Student: Which part of the target does the binder cover? The target is a pyridoxamine 5'-phosphate oxidase putative domain-containing protein from a Gammaproteobacteria bacterium, and the binder is a nanobody.
Target sequence: MDNLSKKSAWNRQQLKKFLDSSKIPIRVSVLDGEYPLICSVWFEYLDGKLIIVSHQESKLAKTLVRQKKCGFEIASNDPPYRGVRGKADVVSELGTSEEILRRVIQRYLGETNQRLTSWLLSRVKHEMKFTLHPKWVTSWDYGERMEEAQS
Starting nanobody sequence: QVQLVESGGGSVQAGGSLRLSCAASGSISSFAFMGWFRQAPGKEREGVAALLVKDGSTYYANSVKGRFTVSLDNAKNTVYLQMNSLKPEDTALYYCAALSRESLDSGQILIFDYWGQGTQVTVSA

Structure prediction before any mutation:
Amino acid sequence: MDNLSKKSAWNRQQLKKFLDSSKIPIRVSVLDGEYPLICSVWFEYLDGKLIIVSHQESKLAKTLVRQKKCGFEIASNDPPYRGVRGKADVVSELGTSEEILRRVIQRYLGETNQRLTSWLLSRVKHEMKFTLHPKWVTSWDYGERMEEAQS
Amino acid sequence: QVQLVESGGGSVQAGGSLRLSCAASGSISSFAFMGWFRQAPGKEREGVAALLVKDGSTYYANSVKGRFTVSLDNAKNTVYLQMNSLKPEDTALYYCAALSRESLDSGQILIFDYWGQGTQVTVSA
Repeated sequence: MDNLSKKSAWNRQQLKKFLDSSKIPIRVSVLDGEYPLICSVWFEYLDGKLIIVSHQESKLAKTLVRQKKCGFEIASNDPPYRGVRGKADVVSELGTSEEILRRVIQRYLGETNQRLTSWLLSRVKHEMKFTLHPKWVTSWDYGERMEEAQS
Repeated sequence: QVQLVESGGGSVQAGGSLRLSCAASGSISSFAFMGWFRQAPGKEREGVAALLVKDGSTYYANSVKGRFTVSLDNAKNTVYLQMNSLKPEDTALYYCAALSRESLDSGQILIFDYWGQGTQVTVSA
């Protein structure tokens, strides 16, 4: 991942391993007027970038098209706490998301949800692809610290 | 609590027509999408047709395009599927489904919130 902080707990290879296997949603932060809004969505990590898909009629999609910037986090909810956070520039595209939808659905729902996959793919031309280009990103991993405290 | 009830299924010869109805128990104004899915024995459930409630835009699976028409009657809170030129491969259990505006605006990949019990369509060769 480009623009990884020197203070990051994970190097690029460790960060890639966490992101590629993750079933944790990405939390995307945007401005809704004067206040931040957070949406939890599924993502894919590819070539140093984070990719999300949202329908063009959703509030998140309309906001990302307008603002072209977001904050983000992918982090565990339970101990030991670990995750990735940062901020990104956003590039949007309409009608090119089929392959990403297949991979994302398979990762989060597994192959037993193929019926949902068939329906979503028939609608891919109305799903927008958003590519998040990190401006700054870091990670934390409290696994060793929390394990040491228990000893 | 929203309920979706399908009707109009049955048996028909190849080349025939059927019209399915799906009545919603409450107002459909809170829905973003309504549509139809089907599942044949031993196959995965697939999307057939859907419409965007706000403007009536329609979406069809390639296998039914030109033969099936989805439509909405707001006054009756009912969505229809007109099925023409039916083929044996259209044999399936047909489900009505709806997606709320709230779920659409969450930004997540679309998973329909509400489902009917299904109505059987059988097309003889």

Tutor: It covers a mostly greasy surface where strands meet helices. The strands offer S40, V41, S54 and H55, with W42 in a loop beside them. The helices offer L101, V104, W119 and L120, and charge comes from K59 and R115. The nanobody reaches this surface mainly with CDR3, its longest loop: its I109 sits among the target's W42, L101, V104 and L120, while its framework F37 lies against W119. Numbers simply count along each chain, not by an antibody scheme. Structures and outcomes here are all computed, the outcomes coming from a prediction model's confidence in each variant's interface; nothing is measured. Every trial starts from the best design so far.

Student: The first trial makes one change in CDR2, L to I at position 52. How does it alter binding?

Tutor: L52 rests against the target's E57. The change is predicted to erode binding, by a large margin, so L52 stays. The model finds no placement for I52 that it trusts, so there are no new contacts to read. Isoleucine is just as greasy but branches closer to the backbone, and that shape may fit less well; the contacts alone don't explain so large a drop.

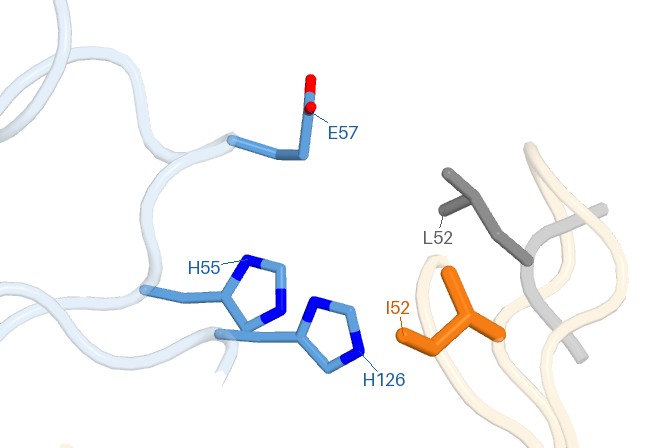
L to I at position 52, with the old side chain in gray, the new one in orange and the target's H55, E57 and H126 in blue. In every panel, a dashed line is a polar contact in that particular model; the description keeps to bonds found in a majority of the models.

Student: Next, three changes together: F to Y at position 33 in CDR1, and L to V at 104 and D to E at 105, both in CDR3. What is the consequence for engagement?

Tutor: F33 lies on the target's H55. L104 touches H55, E57 and S58, and D105 sits on K59, its side chain hydrogen-bonding to that residue's backbone. The prediction is probably weaker engagement, and the trio is dropped. None of the new side chains gets a reliable position. Valine is smaller than leucine and may cover less of the target, but the trial can't say which change does the harm.

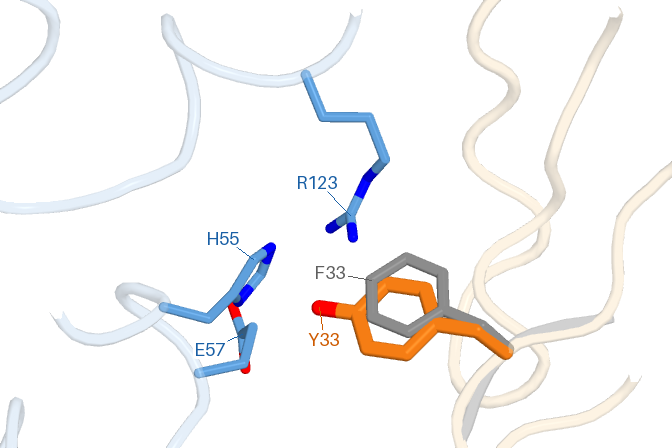
F to Y at position 33, the variant laid onto the earlier design's pose, with the target's H55, E57 and R123.

Student: Now three CDR3 changes: L to V at position 99, L to Y at 104 and L to P at 110. Which way does affinity move?

Tutor: L99 has no steady contact with the target, L104 touches H55, E57 and S58, and L110 lies on H55. Predicted affinity moves upward, by a large step, so all three are carried forward in a new best design so far. Y104 still covers H55 and adds a backbone hydrogen bond to it. P110 settles on L120 and L121, with a backbone hydrogen bond to T117. The whole pose shifts: F33 leaves H55 for L120 and V124, and F37 gains L116. More greasy contact with the helices is a likely reason, though V99 still touches nothing steadily and the credit can't be divided.

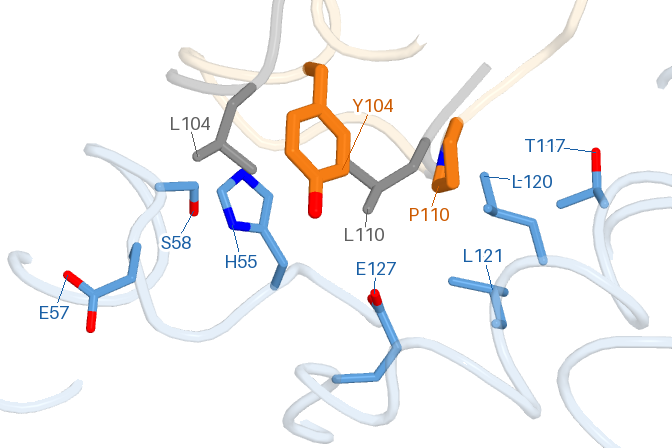
L to P at position 110 and L to Y at 104, with the target's H55, E57, S58, T117, L120, L121 and E127.

Student: Three more in CDR3: S to G at position 106, P to L at 110 and I to L at 111. Do they raise, lower or preserve binding?

Tutor: In the best design so far, S106 shares a backbone-to-backbone hydrogen bond with the target's L60, P110 sits on L120 and L121, and I111 lies against W42 and L109. The prediction is that they lower it, by a lot, and they are not kept. G106 now bonds through its backbone to S54, L110 is only loosely near R123, and L111 has no steady contact. The pose shifts again, and F33 returns to H55. Losing the greasy contacts with the helices may be the cost, but three changes are mixed here.

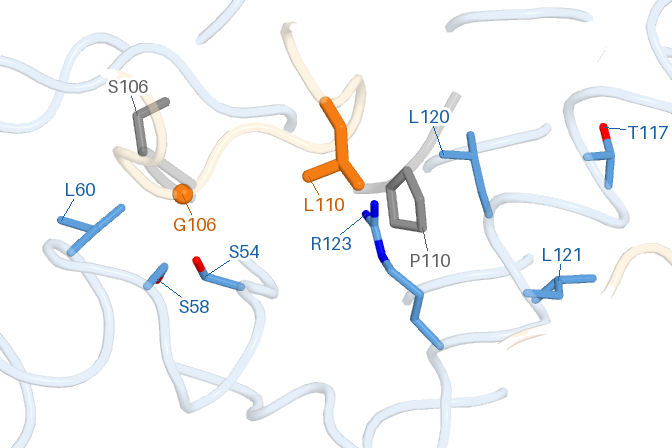
S to G at position 106 and P to L at 110, with the target's S54, S58, L60, T117, L120, L121 and R123.

Student: Then take S to G at position 106 alone. What does it do to binding?

Tutor: S106 again starts with its backbone bond to L60. By itself, the change is predicted to erode binding greatly, so serine stays. G106 has no placement the model trusts. Glycine has no side chain and makes a loop more flexible, which may loosen this stretch of CDR3.

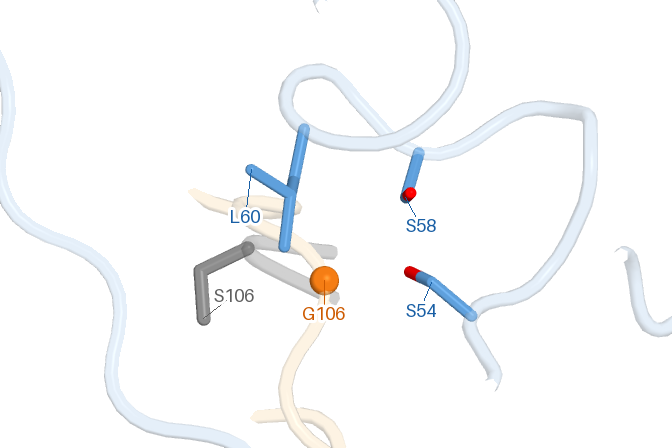
S to G at position 106, with the target's S54, S58 and L60.

Student: One residue earlier, D to N at position 105. What would you expect for engagement?

Tutor: D105 pairs backbone to backbone with the target's K59. Probably much weaker engagement, says the prediction, and D105 is retained. N105 makes only slight contact with H55, S58 and K59. Nearby, S106 loses its bond to L60, and Q108 gives up W42 for a side-chain hydrogen bond to the backbone of S40. Asparagine is close to aspartate in size but uncharged, so a lost attraction to the lysine is a fair guess.

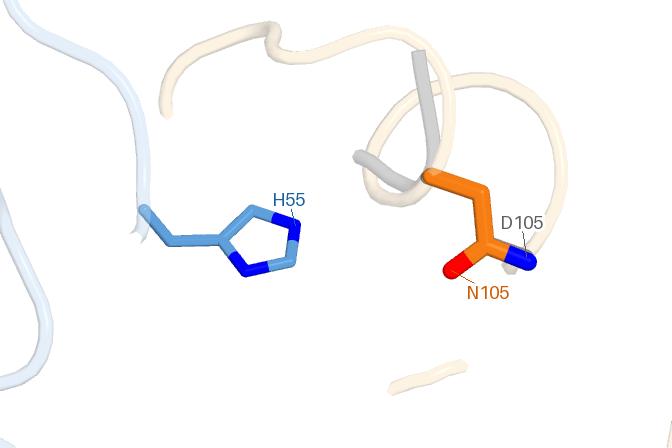
D to N at position 105, with the target's H55.

Student: At the far end of CDR3, F to M at position 112. Which direction does affinity take?

Tutor: F112 lies on the target's L120. Predicted affinity goes downward, and far, so the phenylalanine remains. M112 can't be placed with confidence. Methionine is greasy but flexible and has no ring, so it may fill the space beside the helix less firmly.

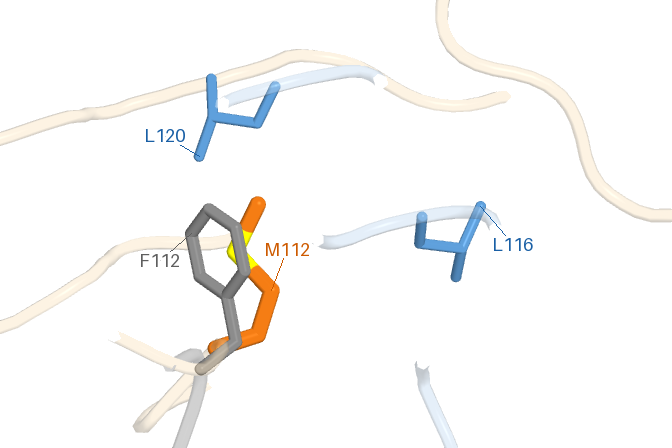
F to M at position 112, with the target's L116 and L120.

Student: G to R at position 107 puts a big side chain where there was none. Does it raise, lower or preserve binding?

Tutor: G107 gives a backbone hydrogen bond to the target's S54. The change is predicted to lower binding strongly, and G107 stays. R107 has no dependable position. A long, charged side chain probably has no room where glycine lies so close to the strand.

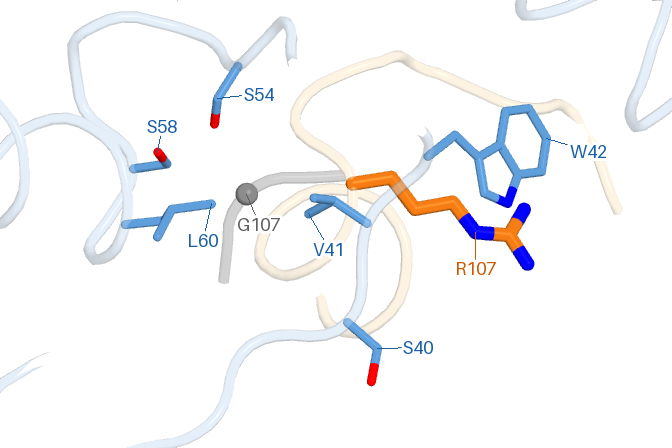
G to R at position 107, the variant laid onto the earlier design's pose, with the target's S40, V41, W42, S54, S58 and L60.

Student: Three neighbors change together: S to M at position 106, Q to I at 108 and I to V at 109. How is binding affected?

Tutor: S106 bonds to L60 through its backbone, Q108 lies on W42 and I109 on I105. Together the changes are predicted to erode binding, and they are rejected. M106 reaches L37, I108 only grazes S40 and V41, and V109 sits on W42 instead of I105. Valine is shorter than isoleucine, which may explain the lost reach to I105, but the drop can't be pinned on one change.

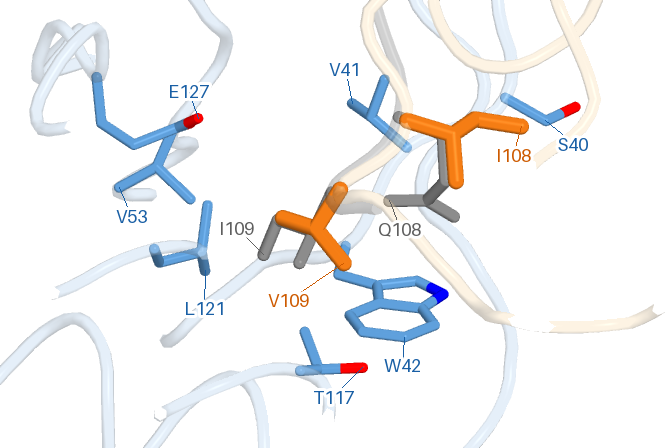
I to V at position 109 and Q to I at 108, with the target's S40, V41, W42, V53, T117, L121 and E127.

Student: Back to position 104, with Y to H. What happens to engagement?

Tutor: Y104 covers the target's H55 and bonds to it through its backbone. Probably much weaker engagement is the prediction, so the tyrosine is kept. H104 leaves H55 and makes only faint contact with S58 and K59, while S106 loses its bond to L60. Histidine's ring is smaller and more polar, so it likely covers H55 poorly.

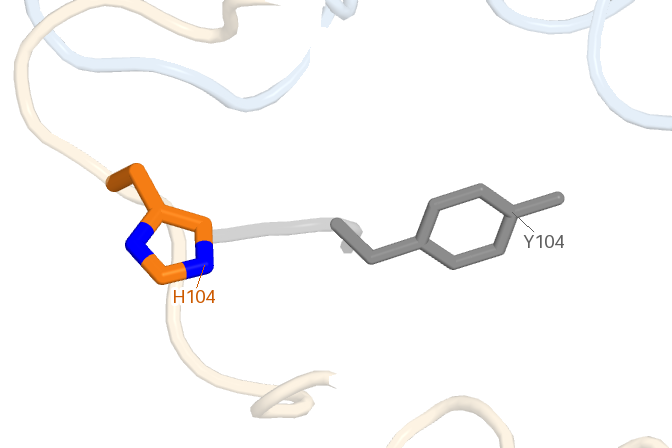
Y to H at position 104, the old binder laid onto the new pose, with no target residue close enough to be drawn.

Student: Another trio: Y to W at position 59 in CDR2, with Y to E at 104 and S to W at 106. Where does affinity go?

Tutor: Y59 lies against the target's R123 and V124, Y104 covers H55, and S106 holds L60 by its backbone. Predicted affinity drops steeply, and the best design so far is unchanged. No new residue has a trustworthy position. Swapping a ring for a charged chain at 104 is a plausible cause, but the trial doesn't separate it from the two tryptophans.

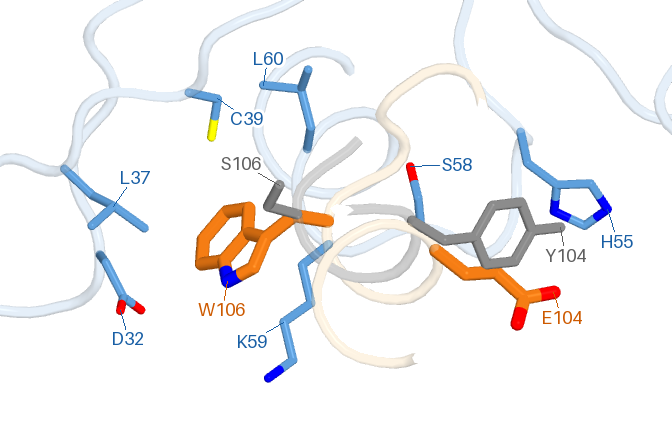
S to W at position 106 and Y to E at 104, with the target's D32, L37, C39, H55, S58, K59 and L60.

Student: And Y to G at position 104, which removes the side chain altogether? Raised, lowered or preserved?

Tutor: The starting point is again Y104 on H55. Binding is predicted to be lowered, plainly, and Y104 stays. G104 has only slight contact with S58. The loop re-pairs: D105 now bonds to L60 and S106 to S54, while G107 loses S54 and Y60 loses its backbone bond to R123. The missing ring over H55 is the likeliest cost.

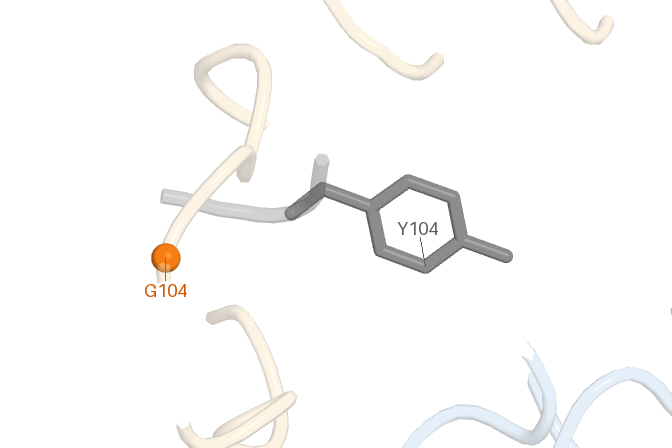
Y to G at position 104, the old binder laid onto the new pose, with no target residue close enough to be drawn.

Student: Next, Y to L at position 104, S to G at 106 and Q to I at 108. What do they do to binding?

Tutor: Y104 covers H55, S106 bonds to L60, and Q108 lies on W42. The set is predicted to erode binding badly and is not carried forward. None of the three is placed confidently. G106 was harmful by itself, so it probably contributes; the shares of L104 and I108 are unknown.

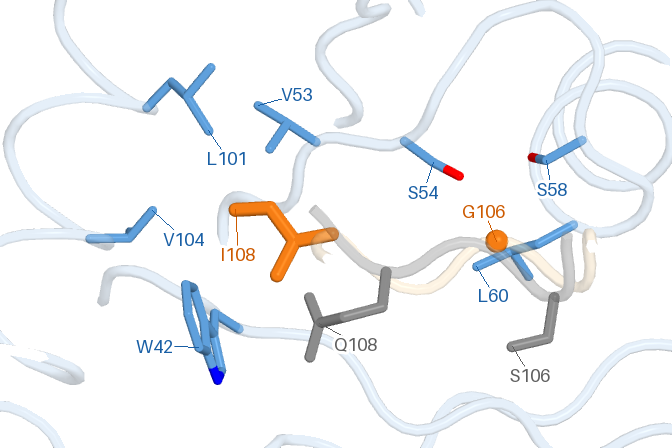
Q to I at position 108 and S to G at 106, with the target's W42, V53, S54, S58, L60, L101 and V104.

Student: Then Y to H at position 104 with I to L at 109 and P to Q at 110. What should engagement do?

Tutor: Y104 lies on H55, I109 on I105, and P110 on L120 and L121. Probably far weaker engagement, by the prediction, and the set is discarded. No new contacts can be read with confidence. H104 alone was already costly and likely matters here too; polar Q110 facing leucines may add to it, but that isn't isolated.

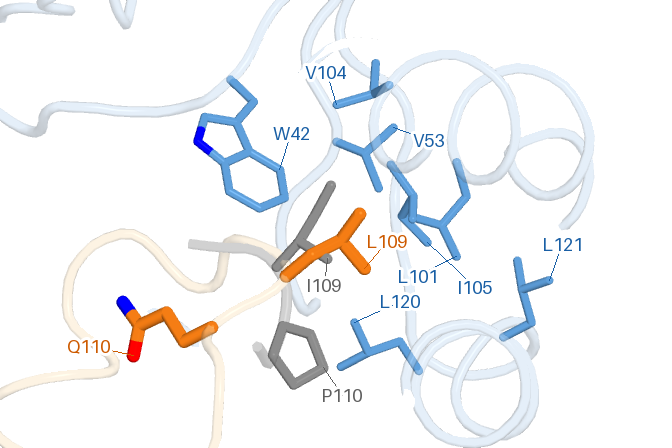
I to L at position 109 and P to Q at 110, with the target's W42, V53, L101, V104, I105, L120 and L121.

Student: Position 112 again, now F to L. Which way does affinity move?

Tutor: F112 sits on L120. Predicted affinity moves downward, clearly, so F112 holds its place. L112 finds L116 instead. Q108 gains V41 and a side-chain hydrogen bond to the backbone of W42, but D105 and S106 lose their backbone bonds to K59 and L60. Leucine stays greasy yet lacks the broad ring, which may be what this spot misses.

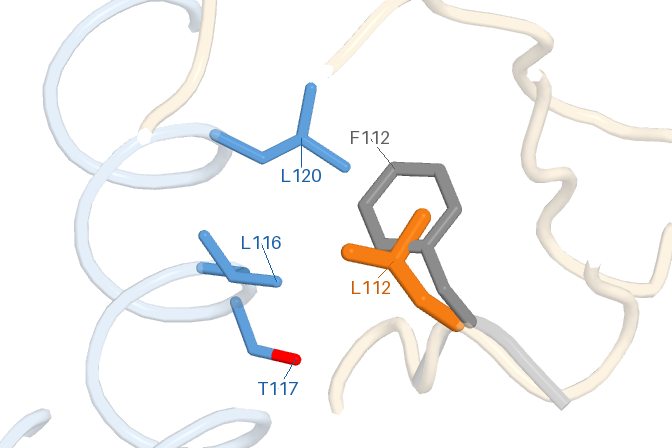
F to L at position 112, with the target's L116, T117 and L120.

Student: Y to F at position 104 removes only a hydroxyl. Raised, lowered or preserved?

Tutor: Y104 covers H55 and bonds to it by its backbone. Binding is predicted to be preserved, about the same as before, so the best design so far keeps its tyrosine. F104 lies on H55, E57 and S58, although its backbone bond to H55 and that of S106 to L60 both disappear. The greasy ring seems to matter more than the hydroxyl.

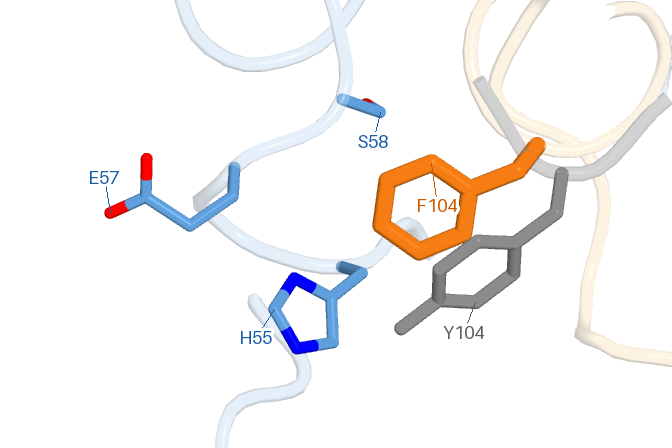
Y to F at position 104, with the target's H55, E57 and S58.

Student: S to Y at position 106, then, where glycine failed. How does that change binding?

Tutor: S106 touches the target through its backbone bond to L60. The change is predicted to boost binding, a plain gain, and it is carried forward as the new best design so far. Y106 now lies across L37, C39 and K59, in place of the bond to L60. A large aromatic side chain probably covers surface that serine left open.

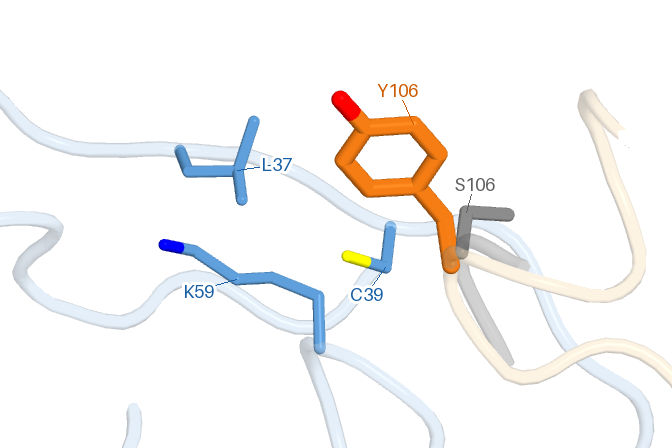
S to Y at position 106, with the target's L37, C39 and K59.

Student: So which design ends up as the overall best?

Tutor: This one, with V99, Y104, Y106 and P110, predicted to be far better than the start.
Final nanobody sequence: QVQLVESGGGSVQAGGSLRLSCAASGSISSFAFMGWFRQAPGKEREGVAALLVKDGSTYYANSVKGRFTVSLDNAKNTVYLQMNSLKPEDTALYYCAAVSRESYDYGQIPIFDYWGQGTQVTVSA

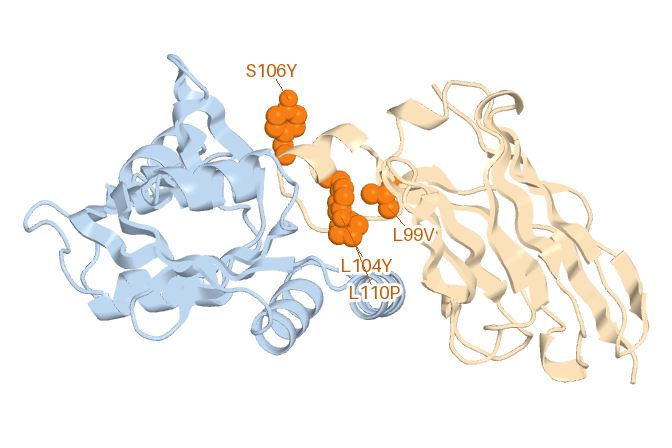
The whole final complex, with the target in pale blue, the binder in pale orange and the side chains that differ from the start as orange spheres.

Student: What does this target want from a binder, then?

Tutor: The predictions favor a CDR3 that lies along the strand edge and ends on the helices. At 104 they favor a large, greasy ring over H55: Y and F score alike, while H and G each lose. At 106 they favor Y, which covers L37, C39 and K59; G is harmful, and M and W appeared only in losing groups, so bulk alone is no guarantee. Position 105 should keep its aspartate near K59, since N loses heavily. Position 107 should stay glycine beside S54, as R seems too big. At 112, F suits L120 better than M or L.

The evidence is thinner elsewhere. P110 fits against L120 and L121, but it arrived with other changes, and L and Q there were tried only in groups. Q108 on W42, and I109 among W42, L101 and I105, are also best left alone until tested singly. Outside CDR3, L52 shouldn't become I, though the contacts don't say why. F33 and F37 give greasy contact with the helices, and E44 pairs with the opposite charge of R115; neither F37 nor E44 was varied. What to avoid, on these predictions, is flexibility at 106, lost ring cover at 104 or 112, and bulky charge at 107. Whether the final design really binds is still unknown.